# Editing a nanobody against a NifB/NifX family protein

The target is a NifB/NifX family molybdenum-iron cluster-binding protein from Veillonella montpellierensis.

Target sequence: MKIAVTYENGQIFQHFGKSKQWKVYEVENGRSTTSCVLDVEAEGHTARVQFLMDHHIDTVVCGGIGGPALAALKAANITVYPGHTGDADAVVEQVITGAIVADENYTPHTCHHGKN

Starting nanobody: QVQLVESGGGLVQAGGSLRLSCGASGTISGIKLAGWYRQASGKQRELVASISISDRTRYADSVKGRFTISRDNAKNTVYLQMNSLKPEDTAVYYCKAVFLEGGDFVAYWGQGTQVTVSS

Computed backbone of the complex, before any changes:
Amino acid sequence: MKIAVTYENGQIFQHFGKSKQWKVYEVENGRSTTSCVLDVEAEGHTARVQFLMDHHIDTVVCGGIGGPALAALKAANITVYPGHTGDADAVVEQVITGAIVADENYTPHTCHHGKN
Amino acid sequence: QVQLVESGGGLVQAGGSLRLSCGASGTISGIKLAGWYRQASGKQRELVASISISDRTRYADSVKGRFTISRDNAKNTVYLQMNSLKPEDTAVYYCKAVFLEGGDFVAYWGQGTQVTVSS
């Protein structure tokens, strides 16, 4: 299983379309075996989702994410845990152990929050 | 409308080979991601192999070294070469492909093809 996190300086980055790095975790037998940080070279959610498909990513952990990006991840059969903050390694451990809570009612950034 | 059509399934003796094909029609874009999945009776559907637009491949551990995924961009076709077949490879095999339509990724599934491996 491969998990990717929108990443900056040990932390989950809060804007999916603007994240400059992925941290990718290889998970086997219920534990992370390797991890690496990869640069994001293209802008926008389409290039980011294509990158995830190219690397055979199974699961994404991120902060804020827009509706179009969520739809693209679903089309690629990529599981998403949006709306997270803090230490990337810690949140990924919650995914690995099954302790993470999926927010099925997560509201994407561009939804009508009265601010945009 | 995109349609995926699988072919090449059938009955084969253990140790034999089969080649599955998945042809895509009704699209103007190339395949962005493709994969073969299988579902044995009473089990969940599982990934067998996948290939990206950059030709990076992934295989389930149970098929590694025996199965090879490939693609032909000119024909919009994905292949699964299955060698050294075992009875435990018996399943319905499904093709999945992802395309870029109107600026968004869209996934399609084939109807599946039966592969039966006898002793």
């Amino acid at each position: 299983m491969k998990i990717a996190v929108t990443y900056e300086n040990g932390q989950i980055f809060q804007h999916f379309g603007k994240s400059k790095q992925w941290k990718v975790y290889e998970v086997e037998n219920g534990r992370s075996t390797t991890s690496c940080v990869l640069d994001v070279e293209a802008e926008g959610h389409t290039a980011r989702v294509q990158f995830l498909m190219d690397h055979h990513i199974d699961t994404v952990v991120c902060g804020g994410i827009g509706g179009p990006a969520l739809a693209a991840l679903k089309a690629a059969n990529i599981t998403v845990y949006p709306g997270h903050t803090g230490d990337a390694d810690a949140v990924v451990e919650q995914v690995i152990t099954g302790a993470i809570v999926a927010d099925e009612n997560y509201t994407p950034h561009t939804c009508h929050h009265g601010k945009n | 409308q995109v349609q995926l059509v699988e072919s090449g399934g059938g009955l084969v003796q253990a140790g034999g080979s089969l080649r599955l094909s998945c042809g895509a029609s009704g699209t103007i874009s190339g395949i962005k991601l493709a994969g073969w999945y299988r579902q044995a009776s009473g089990k969940q559907r599982e990934l067998v192999a996948s290939i990206s637009i950059s030709d990076r491949t992934r295989y389930a551990d149970s098929v590694k070294g025996r199965f090879t995924i490939s693609r032909d961009n000119a024909k919009n076709t994905v292949y699964l070469q299955m060698n050294s077949l075992k009875p435990e490879d018996t399943a319905v095999y499904y093709c999945k492909a992802v395309f870029l339509e109107g600026g968004d990724f869209v996934a399609y599934w084939g109807q599946g093809t039966q592969v039966t491996v006898s002793s």

The target site combines helical residues, including Thr46, Gln50, Met53, Asp54 and Ala75, with loop residues His56, Asp58 and Asn77. Numbering runs sequentially along each chain, without antibody conventions. Every structure and binding effect here is computed, not measured. Each variant edits the current lead, initially the starting nanobody.

## Variant 1

Is R56S+R58K an upgrade or a downgrade for binding?

Prediction: Neither; a sideways move. In the binder's CDR2, Ser56 adds hydrogen bonds to target His56 and the backbone of target Asp54. Binder Lys58 keeps arginine's salt bridge to target Asp58 but loses its hydrogen bond to the target His56 backbone. Gains and losses may cancel, and the lead stays.

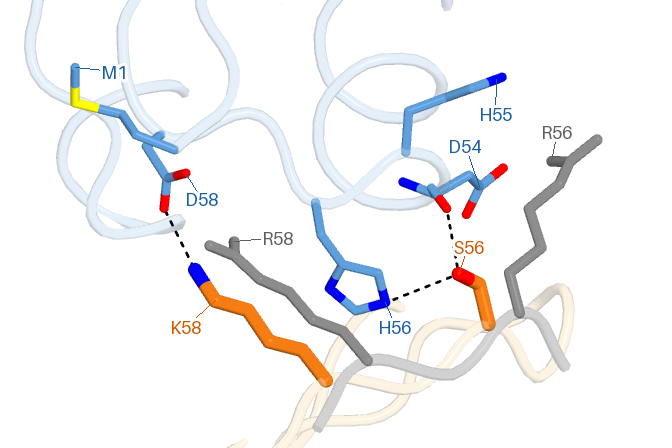
R56S+R58K near target Asp54, His56 and Asp58, with old side chains gray, new ones orange and target residues blue. Each close-up shows one of several predicted models, with close polar atoms joined by dashes; a bond that most other predictions lack is treated as absent in the text.

## Variant 2

Claim: R56K+L100D binds better than the current lead. Agree or disagree?

Prediction: Disagree; it binds far worse, and no reliable pose emerges. In the lead, CDR2 Arg56 bonds to target His56 through its backbone, which lysine could also do, while CDR3 Leu100 only grazes target Thr46. These contacts do not explain the loss.

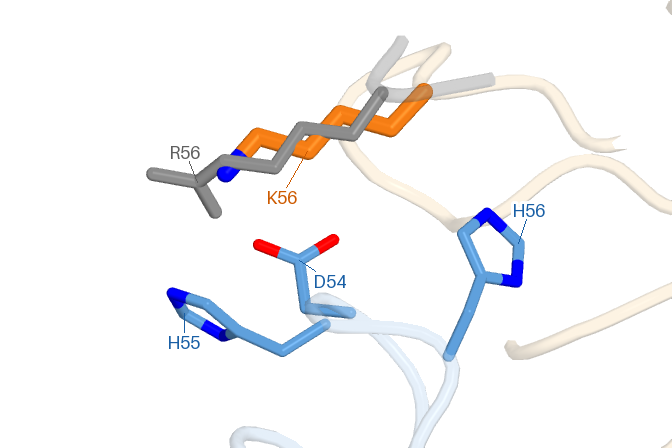
R56K beside target Asp54, His55 and His56.

## Variant 3

Does L33F+R56S+V98Y+A107P leave binding unchanged?

Prediction: No, it falls sharply, and the model cannot place the binder convincingly. In the lead, CDR1 Leu33 and CDR3 Val98 rest against target Met53, and CDR3 Ala107 against target Ala75. Aromatic rings may crowd these contacts, and proline may distort the loop. R56S, tolerated earlier, is less suspect.

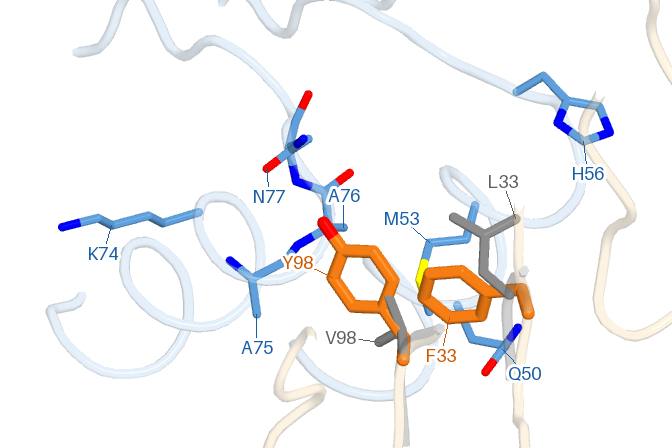
L33F+V98Y, overlaid on the lead's pose, near target Gln50, Met53 and Ala75.

## Variant 4

Would S50F+S52K+I53M+R58H be a step backward?

Prediction: Yes, a large one, leaving the pose uncertain. These CDR2 edits replace Ser50, which hydrogen-bonds to target His56, and Ser52, which lies against target Asp54, with much bulkier residues. Mostly neutral histidine is also a poor substitute for binder Arg58 opposite target Asp58. No single cause is isolated.

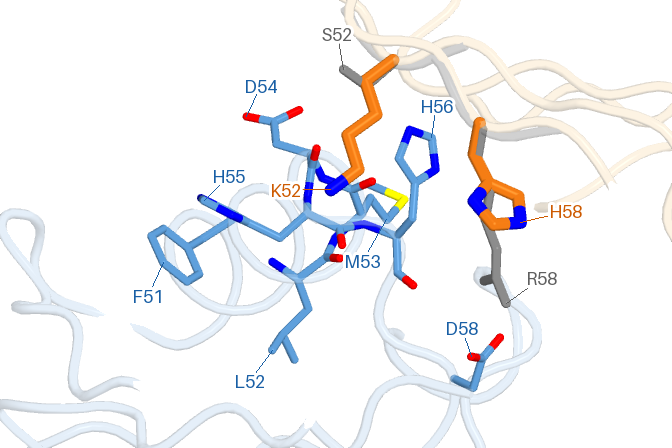
S52K+R58H, overlaid on the lead's pose, near target Asp54, His56 and Asp58.

## Variant 5

For binding, is S50Y+S54Y+R56L+F105L an upgrade or a downgrade?

Prediction: A steep downgrade, with no dependable pose. The lead's CDR3 Phe105 spreads across target Thr46, Val49, Gln50, Met53 and Ala72, a surface leucine probably covers less well. The other edits put large, more hydrophobic groups into CDR2 opposite polar target Asp54 and His56, which could also hurt.

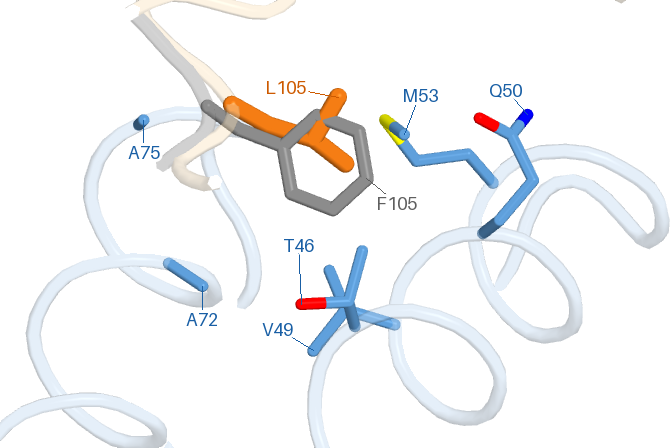
F105L, overlaid on the lead's pose, near target Val49, Met53 and Ala72.

## Variant 6

Claim: S52F+R58Y is a better binder than the current lead. Agree or disagree?

Prediction: Disagree; it is much weaker and has no well-defined pose. Phenylalanine may not fit where CDR2 Ser52 meets target Asp54, and tyrosine cannot reproduce binder Arg58's salt bridge to target Asp58.

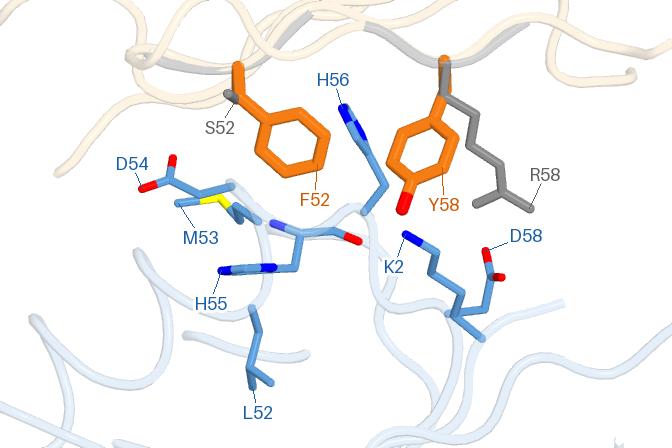
S52F+R58Y, overlaid on the lead's pose, near target Asp54, His56 and Asp58.

## Variant 7

Does K32Y+F99L leave binding unchanged?

Prediction: No, binding goes up. CDR1 Lys32 reaches target Gln50 through a backbone hydrogen bond, whereas Tyr32 lays its side chain against it. Binder Lys96 loses its hydrogen bond to target Asn77. CDR3 position 99 has no lasting contact either way, so the new packing is the likelier cause, though an indirect effect remains possible. This variant becomes the current lead.

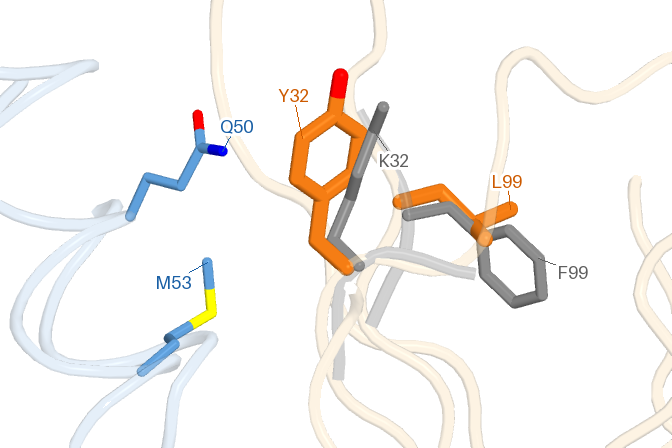
K32Y+F99L with target Gln50 and Met53.

## Variant 8

Would R58K+D104L set this binder back?

Prediction: No, it is more like standing still. CDR2 Lys58 again gives up a hydrogen bond but still leans on target His56 and pairs with target Asp58, suggesting that either long, positive side chain serves. CDR3 Leu104 merely brushes target Pro68. Neither edit is kept.

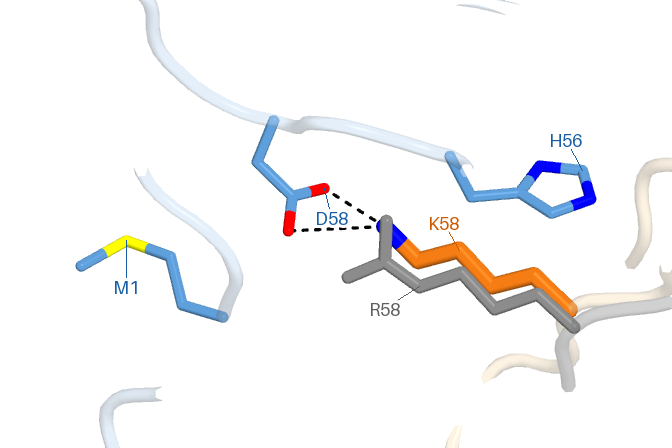
R58K beside target His56 and Asp58.

## Variant 9

Is Y32R+D55G+R56S+R58K an upgrade or a downgrade?

Prediction: An upgrade, and the new lead. CDR1 Arg32 retains tyrosine's packing on target Gln50 and adds backbone and side-chain hydrogen bonds. In CDR2, Ser56 trades the salt bridge that Arg56 makes with target Asp54 in the previous lead for hydrogen bonds to that residue's backbone and target His56. Binder Lys58 keeps its salt bridge, while binder Thr57 and Leu100 gain contacts with target His56 and Thr46, respectively.

R56S+R58K made little difference earlier, which points toward Y32R or D55G. Binder position 55 has no stable contact, but glycine could relax the loop.

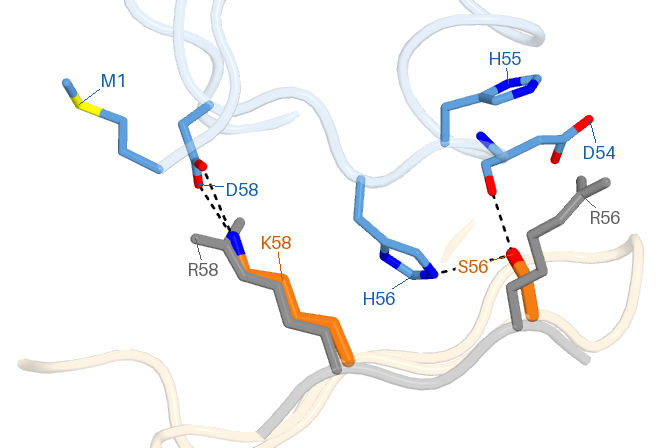
R56S+R58K beside target Asp54, His56 and Asp58.

## Variant 10

Claim: S29G+K58R+E101L+A107G outperforms the current lead. Agree or disagree?

Prediction: Disagree; binding is about equal, so the lead stays. CDR2 Arg58 recovers its hydrogen bond to the target His56 backbone, while CDR3 Gly107 loses most of alanine's contact with target Ala75. These effects may offset each other, or both be small. Binder positions 29 and 101 make no consistent contact.

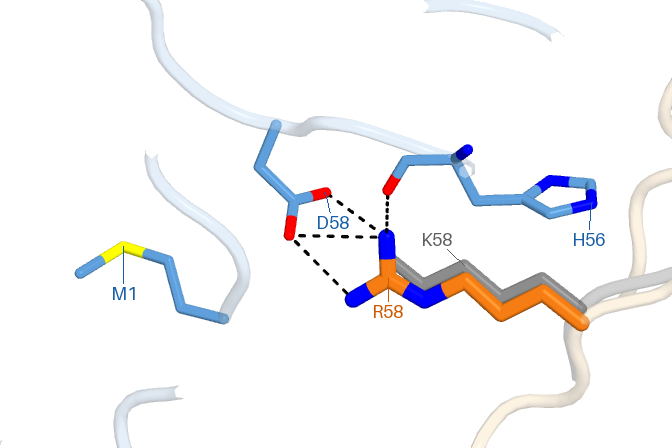
K58R beside target His56 and Asp58.

## Variant 11

Is binding the same after S52D+S54P?

Prediction: No, it drops steeply, and no credible pose is found. Both of the lead's CDR2 serines touch target Asp54, with Ser52 also hydrogen-bonding to it. Aspartate would bring like charges together, and proline may reshape the loop.

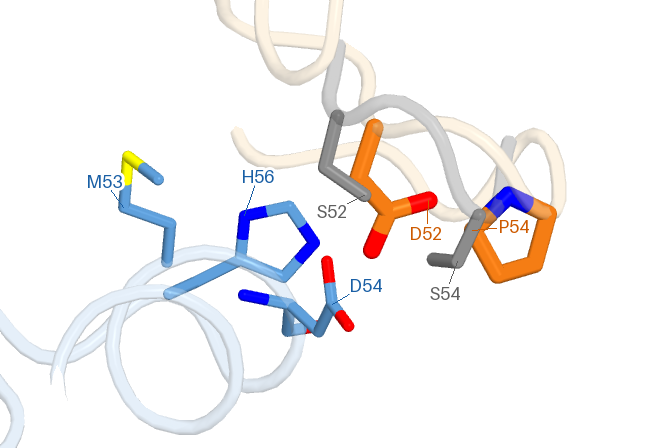
S52D+S54P near target Met53, Asp54 and His56.

## Variant 12

Would R32Q+A107V be a step backward?

Prediction: Yes, binding worsens greatly. CDR1 Gln32 still hydrogen-bonds to target Gln50 but lacks arginine's packing and backbone bond. CDR3 Val107 still touches target Ala75. The thinner contact at binder position 32 is the visible loss, although branched valine could also strain the fit.

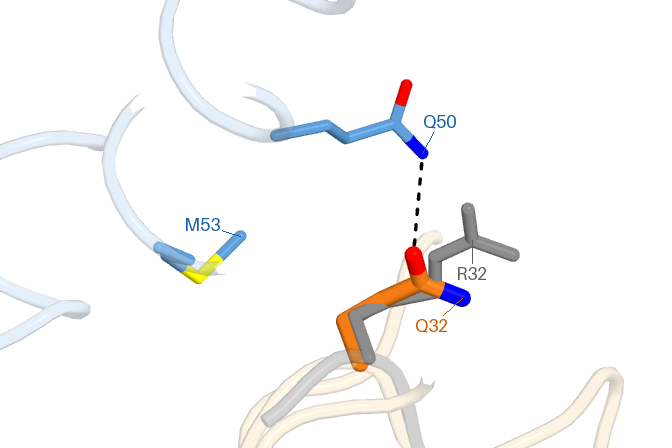
R32Q beside target Gln50 and Met53.

## Variant 13

Is S50Q+I51W+S56H+F105I an upgrade or a downgrade for this nanobody?

Prediction: A major downgrade. CDR3 Ile105 reaches target Thr46, Val49 and Ala72 but, unlike phenylalanine, misses target Gln50 and Met53. In CDR2, His56 loses serine's hydrogen bonds, Gln50 gives up the bond to target His56, and Trp51 finds no regular partner. Binder Arg32 also moves from target Gln50 to Met53. The whole interface seems to shift, obscuring each edit's role.

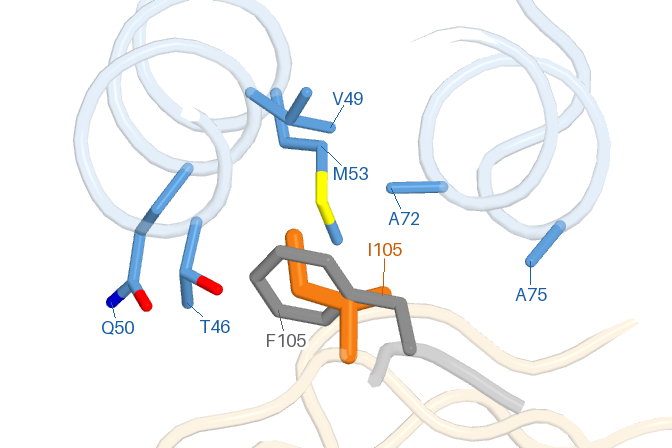
F105I among target Thr46, Val49, Gln50, Met53 and Ala72.

## Variant 14

Claim: S52T+S54K binds better than the current lead. Agree or disagree?

Prediction: Disagree; it binds far worse. CDR2 Thr52 touches target Asp54 and His56 but loses serine's hydrogen bond. Binder Lys54 loses contact with target Asp54 despite their opposite charges. Hydrogen bonds from binder Arg32, Ser56 and Thr57 also disappear, suggesting that this loop needs small residues to sit closely.

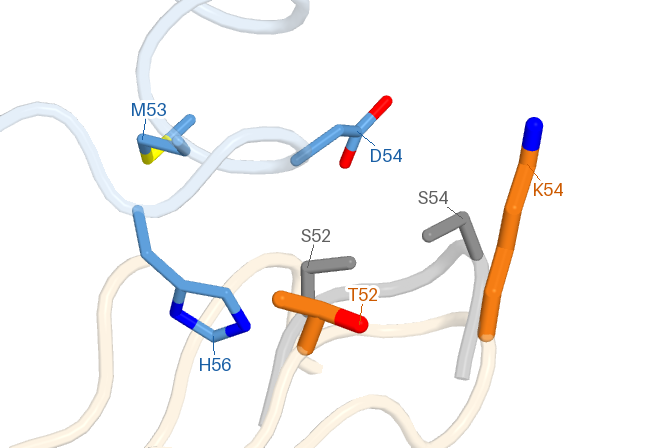
S52T+S54K near target Met53, Asp54 and His56.

## Variant 15

Does S50D+S52K+I53F+D104N leave binding unchanged?

Prediction: No, it goes down markedly, with the pose unresolved. The lead's CDR2 Ser50 and Ser52 hydrogen-bond to target His56 and Asp54, respectively, while binder Ile53 and Asp104 only skim the target. Lysine could in principle pair with target Asp54, but may be too long for this close approach. The other edits may contribute.

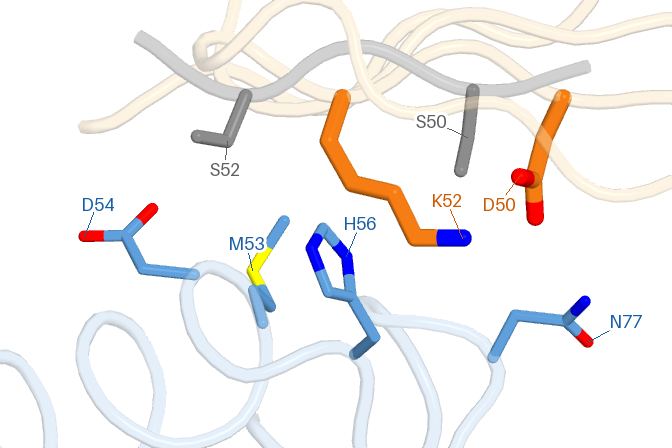
S50D+S52K near target Asp54, His56 and Asn77.

## Variant 16

Would R32Y+K58Y be a step backward?

Prediction: Yes, binding worsens. The tyrosines preserve packing, CDR1 Tyr32 on target Gln50 and CDR2 Tyr58 on target His56. However, the hydrogen bonds to target Gln50 and the salt bridge to target Asp58 vanish, as does binder Leu100's contact with target Thr46. Packing alone apparently cannot replace those polar interactions.

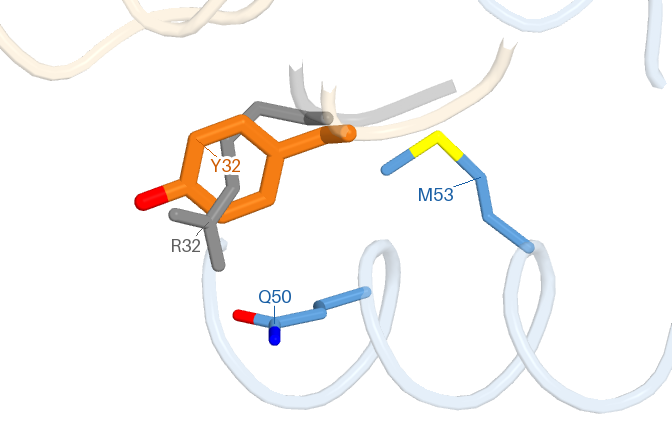
R32Y beside target Gln50 and Met53.

## Variant 17

Is S50Q+T57H an upgrade or a downgrade?

Prediction: An upgrade, and it becomes the current lead. CDR2 Gln50 hydrogen-bonds to target His56 as serine does, and its longer side chain also rests against that residue. Binder His57 keeps threonine's backbone bond to the same histidine. The added packing plausibly helps, though neither edit is tested alone. S50Q's poor showing in variant 13 may therefore reflect its companion edits.

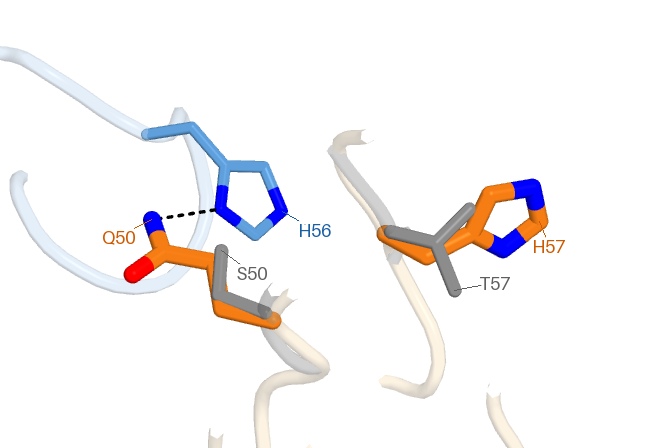
S50Q+T57H around target His56.

## Variant 18

Claim: R32S+S56N+K96V+F105L is a better binder than the current lead. Agree or disagree?

Prediction: Disagree; it is far weaker, without a trustworthy pose. Serine probably cannot match CDR1 Arg32's reach over target Gln50, and asparagine may disturb CDR2 Ser56's hydrogen bonds. In CDR3, valine cannot supply Lys96's side-chain bond to the target Ala75 backbone, and leucine offers less surface than Phe105. Any of these could matter.

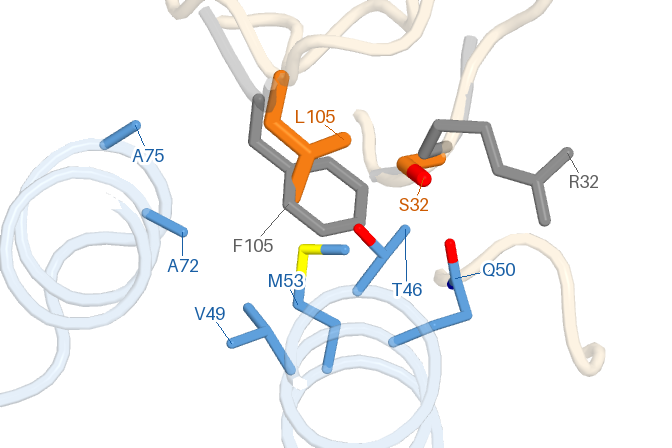
R32S+F105L, overlaid on the lead's pose, near target Thr46, Gln50 and Met53.

## What this target wants from a binder

The best design is variant 17, which carries K32R+S50Q+D55G+R56S+T57H+R58K+F99L relative to the start and is predicted to bind far better.

Final sequence: QVQLVESGGGLVQAGGSLRLSCGASGTISGIRLAGWYRQASGKQRELVAQISISGSHKYADSVKGRFTISRDNAKNTVYLQMNSLKPEDTAVYYCKAVLLEGGDFVAYWGQGTQVTVSS

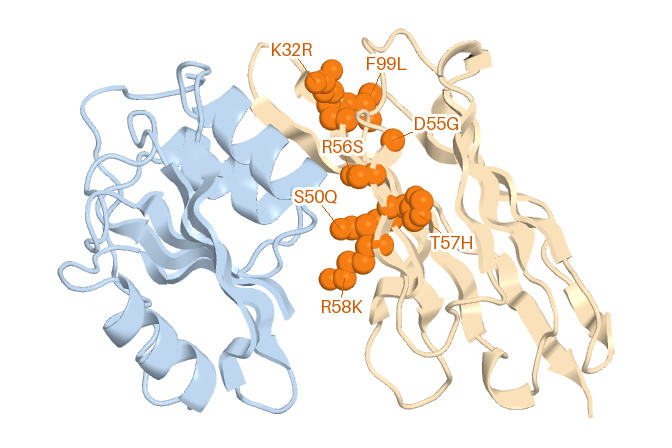
The final complex, target pale blue and binder pale orange, with side chains changed from the start as orange spheres.

Against the target's helices, the predictions favor broad, close packing. Binder Phe105 covers the patch around target Val49, Met53 and Ala72, flanked by binder Leu33 on target Met53 and binder Ala107 on target Ala75. At binder position 32, they favor arginine, which both packs against and hydrogen-bonds to target Gln50.

Around target Asp54 and His56, they favor a polar CDR2: small serines at binder positions 52, 54 and 56, and glutamine at 50, paired here with histidine at 57. Binder position 58 appears to need a long, positive side chain for target Asp58, with lysine and arginine about equal.

The predictions argue against replacing binder Ser52, enlarging Ser54, shrinking Phe105 or shortening Arg32. They also disfavor aromatic rings at binder positions 50 and 58, and acidic residues at 50 and 52. Each warning rests on variants with several edits, so the combinations are better supported than any single substitution.